The target was a zinc-binding protein from Eubacteriales.

Target sequence: MDVQKEYERIKALFDGADESQLSLIDGTLWEAARIRVELNSLHEIVKQSGLIKVHPQNPALQKELPVSKLIVKTRANYLNYISKLASLLGKNIDDEDEDLSDYE

Starting nanobody, numbered sequentially along the chain: EVQLVESGGGLVQAGGSLRLFCAASGFDSTSYLDAWLRQAPGKRREWVALILPDGKTYYADSVKDRFTISRDNAKNTVSLQMNSLKPEDTAIYFCARIDSDYGPLWGQGTQVTVSS

Modelled complex:
Amino acid sequence: MDVQKEYERIKALFDGADESQLSLIDGTLWEAARIRVELNSLHEIVKQSGLIKVHPQNPALQKELPVSKLIVKTRANYLNYISKLASLLGKNIDDEDEDLSDYE
Amino acid sequence: EVQLVESGGGLVQAGGSLRLFCAASGFDSTSYLDAWLRQAPGKRREWVALILPDGKTYYADSVKDRFTISRDNAKNTVSLQMNSLKPEDTAIYFCARIDSDYGPLWGQGTQVTVSS
């Protein structure tokens, strides 16, 4: 489990941001890194178990394993945090009017 | 199995244009953040352009209005169109990608050299 390593990997995409921007996003970077490590662990579990369990006497009977719901939620959460990081470093968070901010 | 490969770098005169390509392979998801970054000799690497999963784009102030990032999902490519190039744009350019299943992945880089 290497949250520090994942933190540094994610932070590298935002290299060159100024110190105040990096300070604002640091907590979000740490959360994204923790989620990335959780996803890595979940991927290992899925490699072993699959996403569904098949009934041993009737293969037409299947059920979703608990990891199936968790990995879907965790993937969505990870991407949300990554998008939040990008928005904080862009000119306008959730704003499409970037050209209006460029005055002479 | 997942992989990013840059191409299109080279030598160009100041004021000229160049288009970089990043070929992505092995990704199963259709939701990506893609980025271009660059590292000039003796300098720290810096982000240049981002394209979010919904298609919104962001640029560093130093390249705004000169560079355009775009993504072609049918061809699995990300491009960086670079216009009005300056000697200070000389750098190794890297593409990078995050999707829901993988952490940040990096290409090997492609050299862009802008002569005065």

All binding outcomes here are predictions drawn from modeled complexes, and neither they nor the structures were measured.

The first round introduced K56R and P104A, and the binder was predicted to bind far less readily. Binder K56, in CDR2, had made no steady contact, while P104, in CDR3, had rested against target R9, I10 and L13. Alanine offers that patch less surface, a possible cost, but the variant could not be placed reliably. The starting design remained the reference for comparison.

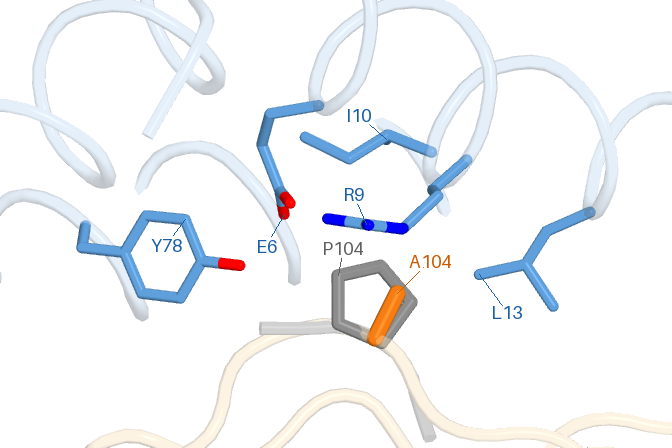
P104A near target R9, I10 and L13, with the old side chain gray, the new one orange and target residues blue. Throughout, dashed lines are the polar contacts of just the one model drawn; some don't hold up in repeat predictions, and the text doesn't count them.

Taken as a pair, Y102P and G103A appeared in the model to disfavor binding heavily. The backbone of binder Y102 had hydrogen-bonded to target R36, and G103 had grazed R36 and Y78. No dependable complex emerged. Both mutations restrict the backbone, so CDR3 may have been unable to keep its shape.

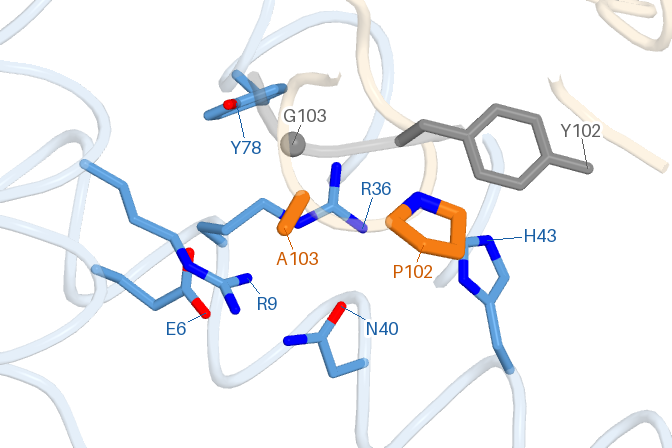
Y102P and G103A laid onto the earlier design's pose, near target R9, R36 and Y78.

All told, the Y58F and D99Y variant was predicted to bind more weakly. Binder Y58, in CDR2, had lain against target S87 and G90, while D99, in CDR3, had brushed R36 and Y78. The pair removed a hydroxyl and replaced a small acid with a large ring, but the resulting placement was too uncertain to show which mattered.

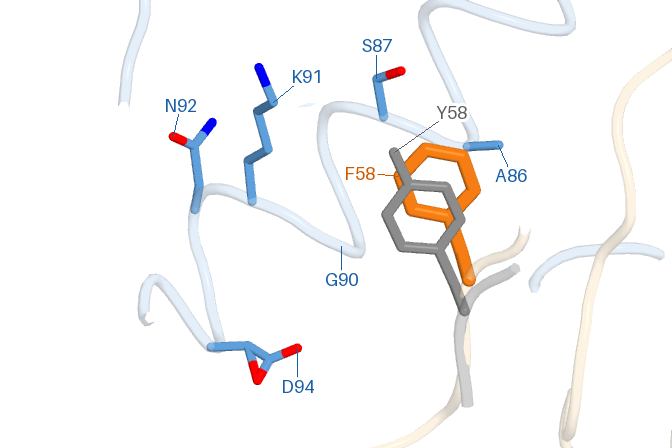
Y58F beside target A86, S87 and G90.

With L33I, A96T and D101N, predicted affinity decreased sharply. Binder L33, in CDR1, had touched target I82, while in CDR3, A96 had touched L13 and D101 had formed a salt bridge with R75. The model found no convincing fit. Losing the charge, or adding branching next to the backbone at two hydrophobic contacts, could have contributed.

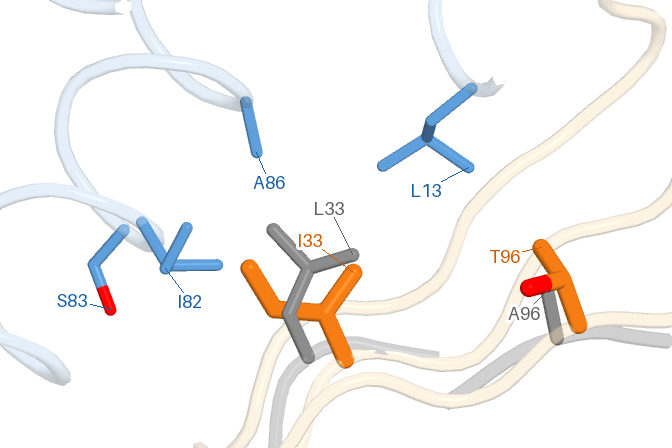
L33I and A96T near target L13 and I82.

Against the reference, the Y32F and Y102S variant won on predicted affinity. Binder position 32, in CDR1, had no steady contact before or after, and S102 kept the backbone hydrogen bond to target R36, a bond that does not require a tyrosine ring. The contacts did not explain the gain. This variant became the reference.

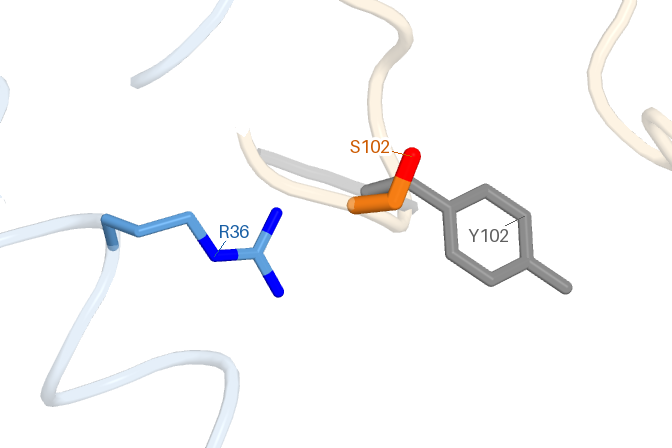
Y102S beside target R36.

The binder was next changed by A96I and P104L, with no net effect on predicted binding. Binder I96 still met target L13, and L104 kept proline's contacts with R9 and L13 and its backbone bond to R9, but lost I10. Elsewhere, binder F32 reached target Y78 and L79, and D101 gained a backbone bond to H43. However, binder S100 left target R75 and L79, and S102 lost its bond to R36. Gains and losses may have canceled, and the reference was kept.

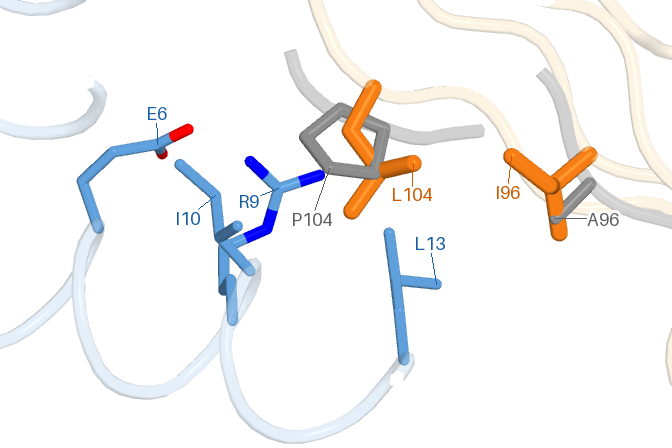
P104L and A96I near target R9, I10 and L13.

Carrying Y58F and G103S, the binder was expected to bind much less readily. Binder Y58 had covered target A86, S87, G90 and K91, and G103 had lightly met R9, R36 and Y78. The variant had no trustworthy placement. Both positions had been altered in earlier losses, so either the hydroxyl or glycine's flexibility might have been missed.

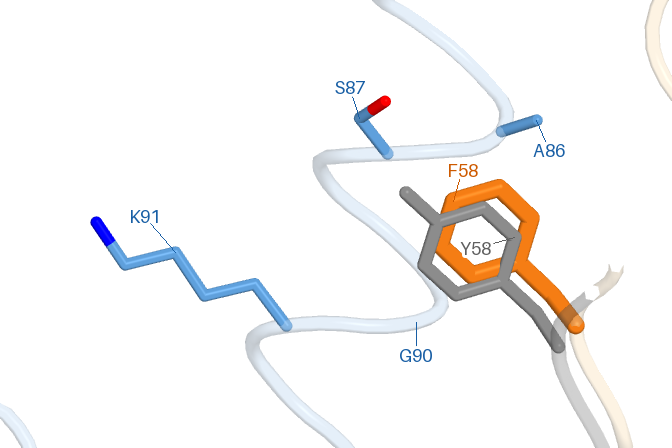
Y58F beside target A86, S87, G90 and K91.

Taken together, L50I, D99E and G103D appeared computationally to disfavor binding strongly. Binder L50, in CDR2, had leaned on target A86, while D99 and G103 had only skimmed the area around R36 and Y78. Acids might seem suited to a nearby arginine, yet no reliable complex formed. Every replacement of G103 had now accompanied a large loss, suggesting that the loop needed glycine there, although none was tested alone.

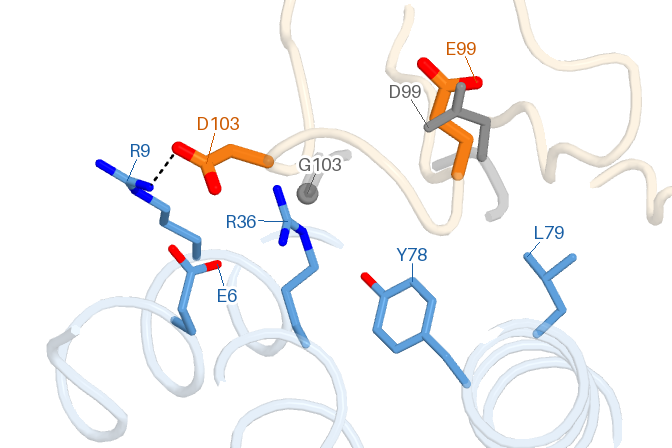
G103D and D99E near target R9, R36 and Y78.

Overall, the L52I and P53V variant was predicted to bind far more strongly. In CDR2, I52 retained leucine's contacts with target S83 and A86. Binder P53 had only grazed target S83, whereas V53 settled against L79. Binder F32 also engaged target R75, Y78 and L79, while S100 left L79. Gathering valine and phenylalanine around an exposed leucine plausibly buried more hydrophobic surface. Both mutations entered the reference.

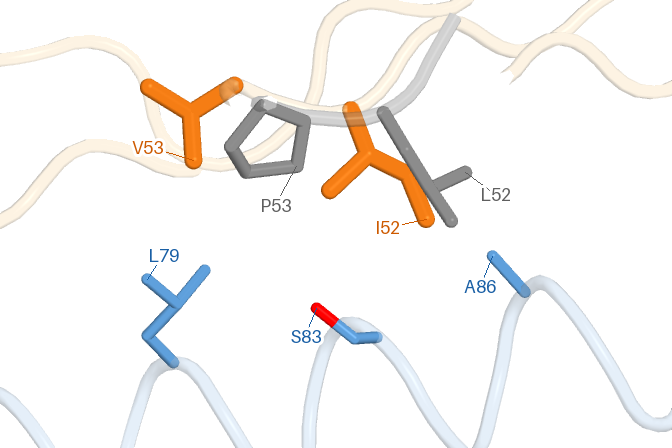
L52I and P53V near target L79, S83 and A86.

The computed affinity of the A96M and P104Q variant fell steeply. Binder A96 and P104 had both touched target L13, with P104 also meeting R9 and I10. The new complex was too uncertain to interpret. Isoleucine and leucine had been tolerated at these positions, so added bulk alone seemed an insufficient explanation.

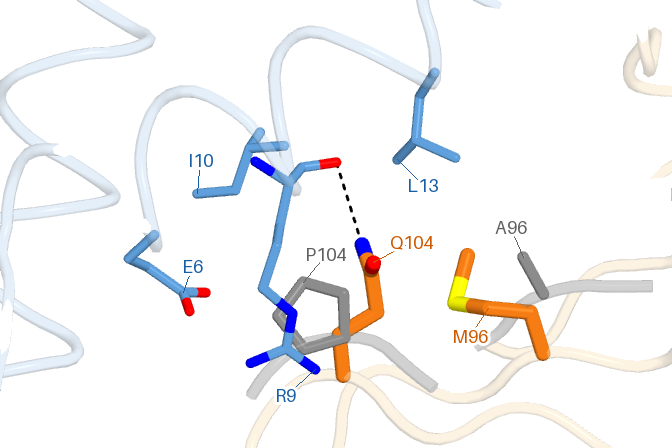
P104Q and A96M near target R9, I10 and L13.

Compared with the reference, the F32Q and L33N variant lost badly on predicted affinity. Binder F32 had lain against target R75, Y78 and L79, and L33 against I82. No credible pose was obtained. Polar amides are costly to bury without hydrogen-bond partners, so they probably suited this largely hydrophobic helix face poorly.

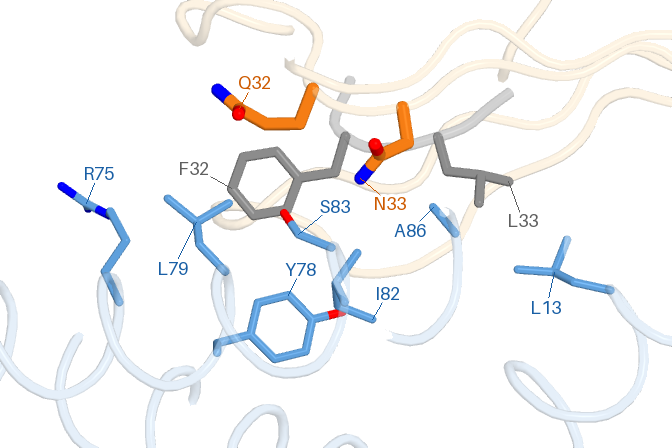
L33N and F32Q near target Y78, L79 and I82.

Next came T57I, Y58W and S102T, and what followed was a large impairment of predicted binding. Binder position 57 still made no steady contact, and W58 covered target A86, S87 and G90 as tyrosine had. The backbone bond from binder position 102 moved from target R36 to R9, the pose shifted, and I52 lost target A86. The larger ring reached nothing new and may have helped displace the binder.

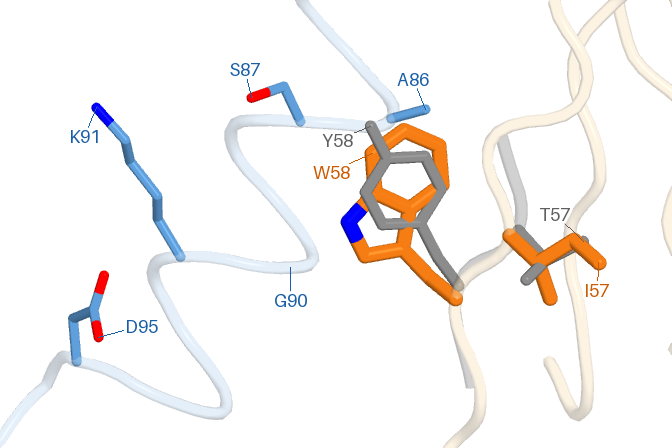
Y58W and T57I near target A86, S87 and G90.

Bearing I52L, S100T and D101L, the binder was predicted to bind less readily. Binder L52 kept target S83 and A86, but the CDR3 tip loosened. Binder S100 had touched target R75, whereas T100 only brushed R36, L39 and H43. Binder D101 had supplied a salt bridge to target R75, a backbone bond to R36 and contact with H43, while L101 merely grazed R36. Giving up these contacts without replacement was the likeliest cost.

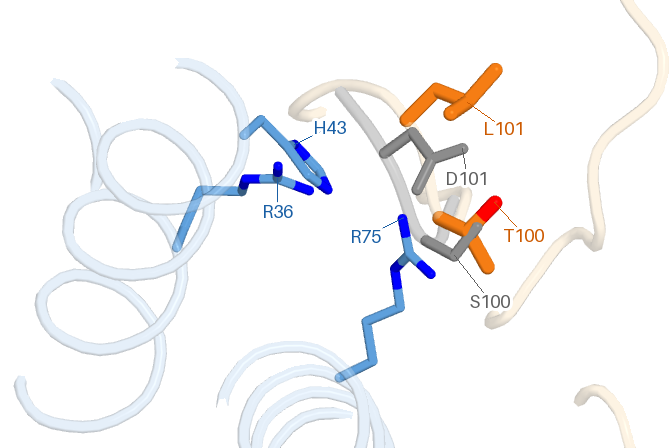
S100T and D101L near target R36, H43 and R75.

In combination, Y59D and P104E appeared in the model to disfavor binding. Binder position 59, in CDR2, had no steady contact either way. Binder E104 kept proline's contacts with target R9, I10 and L13 and traded the backbone bond to R9 for a salt bridge, but sat near the like-charged E6. Binder I52 also lost target A86, and S102 its bond to R36. Repulsion or an indirect effect of Y59D could have outweighed the new bridge.

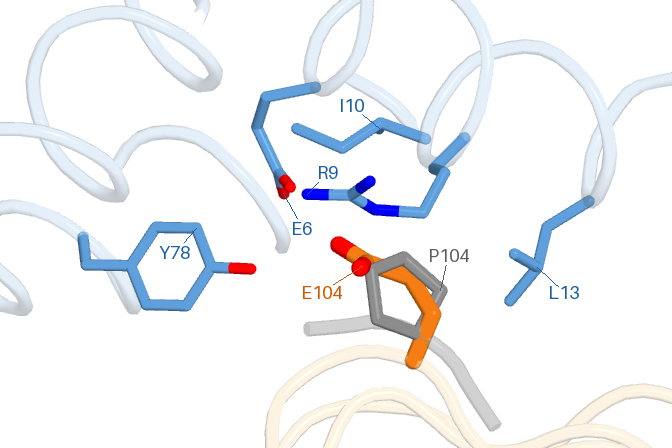
P104E near target E6, R9, I10 and L13.

On balance, the F32L and I52L variant was computed to bind more weakly. Binder L32 held target Y78 and L79 but exchanged R75 for I82, and D101 lost its backbone bond to R36. Binder L52 showed the same contacts as isoleucine. A flat ring may span this surface better than leucine, although I52L had now featured in two losses and could not be cleared.

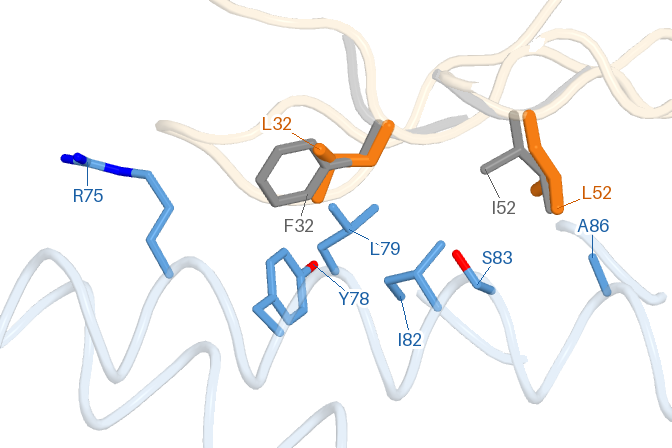
F32L and I52L near target R75, Y78, L79, S83 and A86.

Predicted affinity decreased with L50F, Y59P and P104L. Binder F50 met target F14 and A86 as leucine had, P59 made no steady contact, and L104 lost I10 and the backbone bond to R9. The pose shifted, separating binder I52 from target A86, A96 from L13 and S102 from R36. Since P104L had been tolerated alongside A96I, the bulkier F50 or the rigid P59 was the more natural suspect.

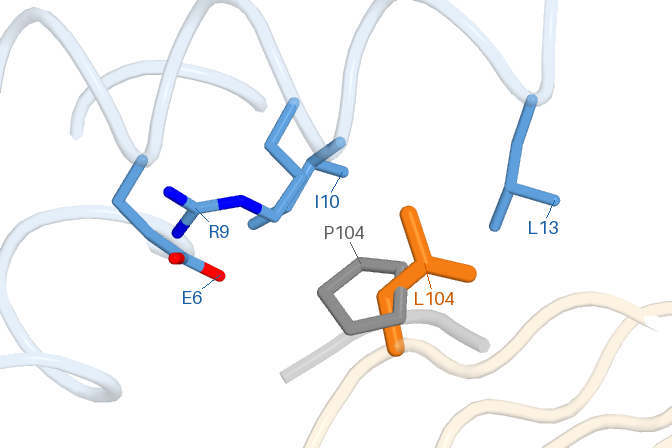
P104L near target R9, I10 and L13.

Set against the reference, the D101W, S102Y and P104E variant won on predicted affinity. Binder W101 gave up the salt bridge to target R75 but kept the backbone bond to R36, added one to H43, and lay against H43 and K47. Binder Y102 only brushed target R36, while E104 again paired with R9 despite the nearby E6. Elsewhere, binder D99 gained a backbone bond to target R36 and L33 reached F14, while S100 left R75. Tryptophan's broad ring may have more than repaid the lost charge, though no mutation was isolated. All three were carried forward.

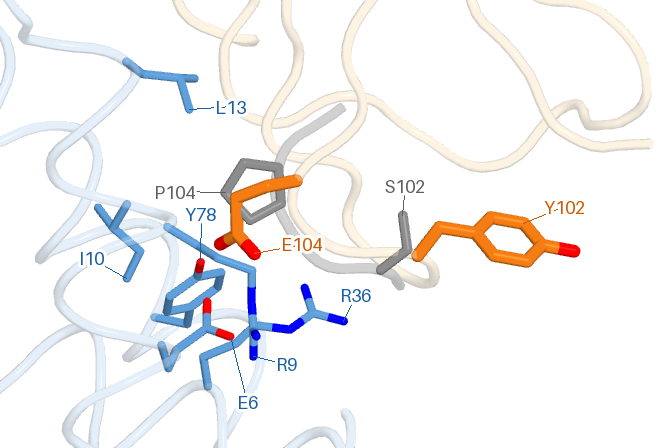
P104E and S102Y near target E6, R9, L13 and R36.

The binder was then changed by W101L and Y102E, and predicted binding was severely impaired. Binder L101 kept the backbone bond to target R36 but lost H43 and K47, and E102 only skimmed R36, as tyrosine had. The pose shifted, and binder E104 left target I10. As in the earlier variant with L101, leucine seemed to offer neither aspartate's charge nor tryptophan's reach.

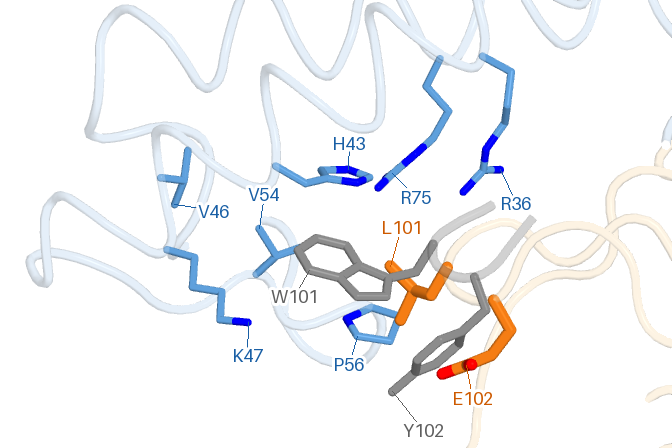
W101L and Y102E near target R36, H43 and K47.

With F32P, I98L and W101F, the binder was expected to bind far less readily. Binder P32 kept target Y78 and L79 but lost R75. In CDR3, L98 kept target L13 and I82 but exchanged Y78 for I10. Binder F101 retained contact with target H43 and the bond to R36, yet lost K47 and the bond to H43. Binder I52 also slid from target A86 to S83. Smaller side chains at 32 and 101 probably covered less surface, though I98L may have contributed.

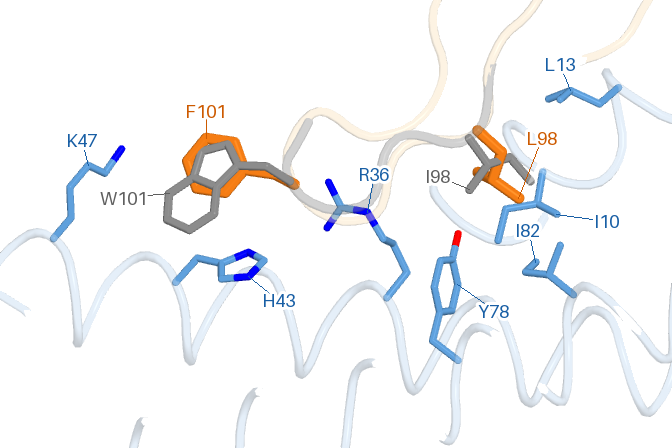
W101F and I98L near target L13, H43, K47, Y78 and I82.

The best design was therefore the reference established by D101W, S102Y and P104E. It differed from the start by Y32F, L52I, P53V, D101W and P104E, with position 102 back to tyrosine. Its complex was modeled confidently, and its predicted binding was far better than the starting design's.

Final sequence: EVQLVESGGGLVQAGGSLRLFCAASGFDSTSFLDAWLRQAPGKRREWVALIIVDGKTYYADSVKDRFTISRDNAKNTVSLQMNSLKPEDTAIYFCARIDSWYGELWGQGTQVTVSS

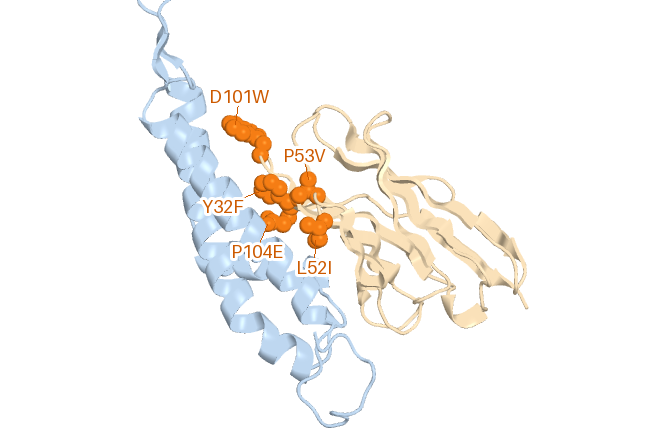
The whole final complex, with the target pale blue, the binder pale orange and side chains that differ from the start as orange spheres.

For this target, the predictions favored hydrophobic coverage of its helices. Binder F32, L33, V53 and I98 covered the face bearing target Y78, L79 and I82, while L50, I52 and Y58 gathered around A86. Target L13 was enclosed by binder A96, I98 and framework residues L37 and W106. Also in the framework, W47 met target F14 and L89 and joined R45 in holding target D15, through a backbone bond and a salt bridge respectively, though the framework was never varied.

In CDR3, the predictions favored a large aromatic at 101 against target H43 and K47, backbone hydrogen bonds to R36, and glycine at 103. Position 104 accepted proline, leucine or glutamate beside target R9 and L13, depending on the accompanying mutations. The changes to avoid were polar residues at 32 and 33, leucine at 101, proline at 102, and replacements of L50, Y58, Y59 or G103. Because mutations always came in groups, these preferences remain inferences from combinations.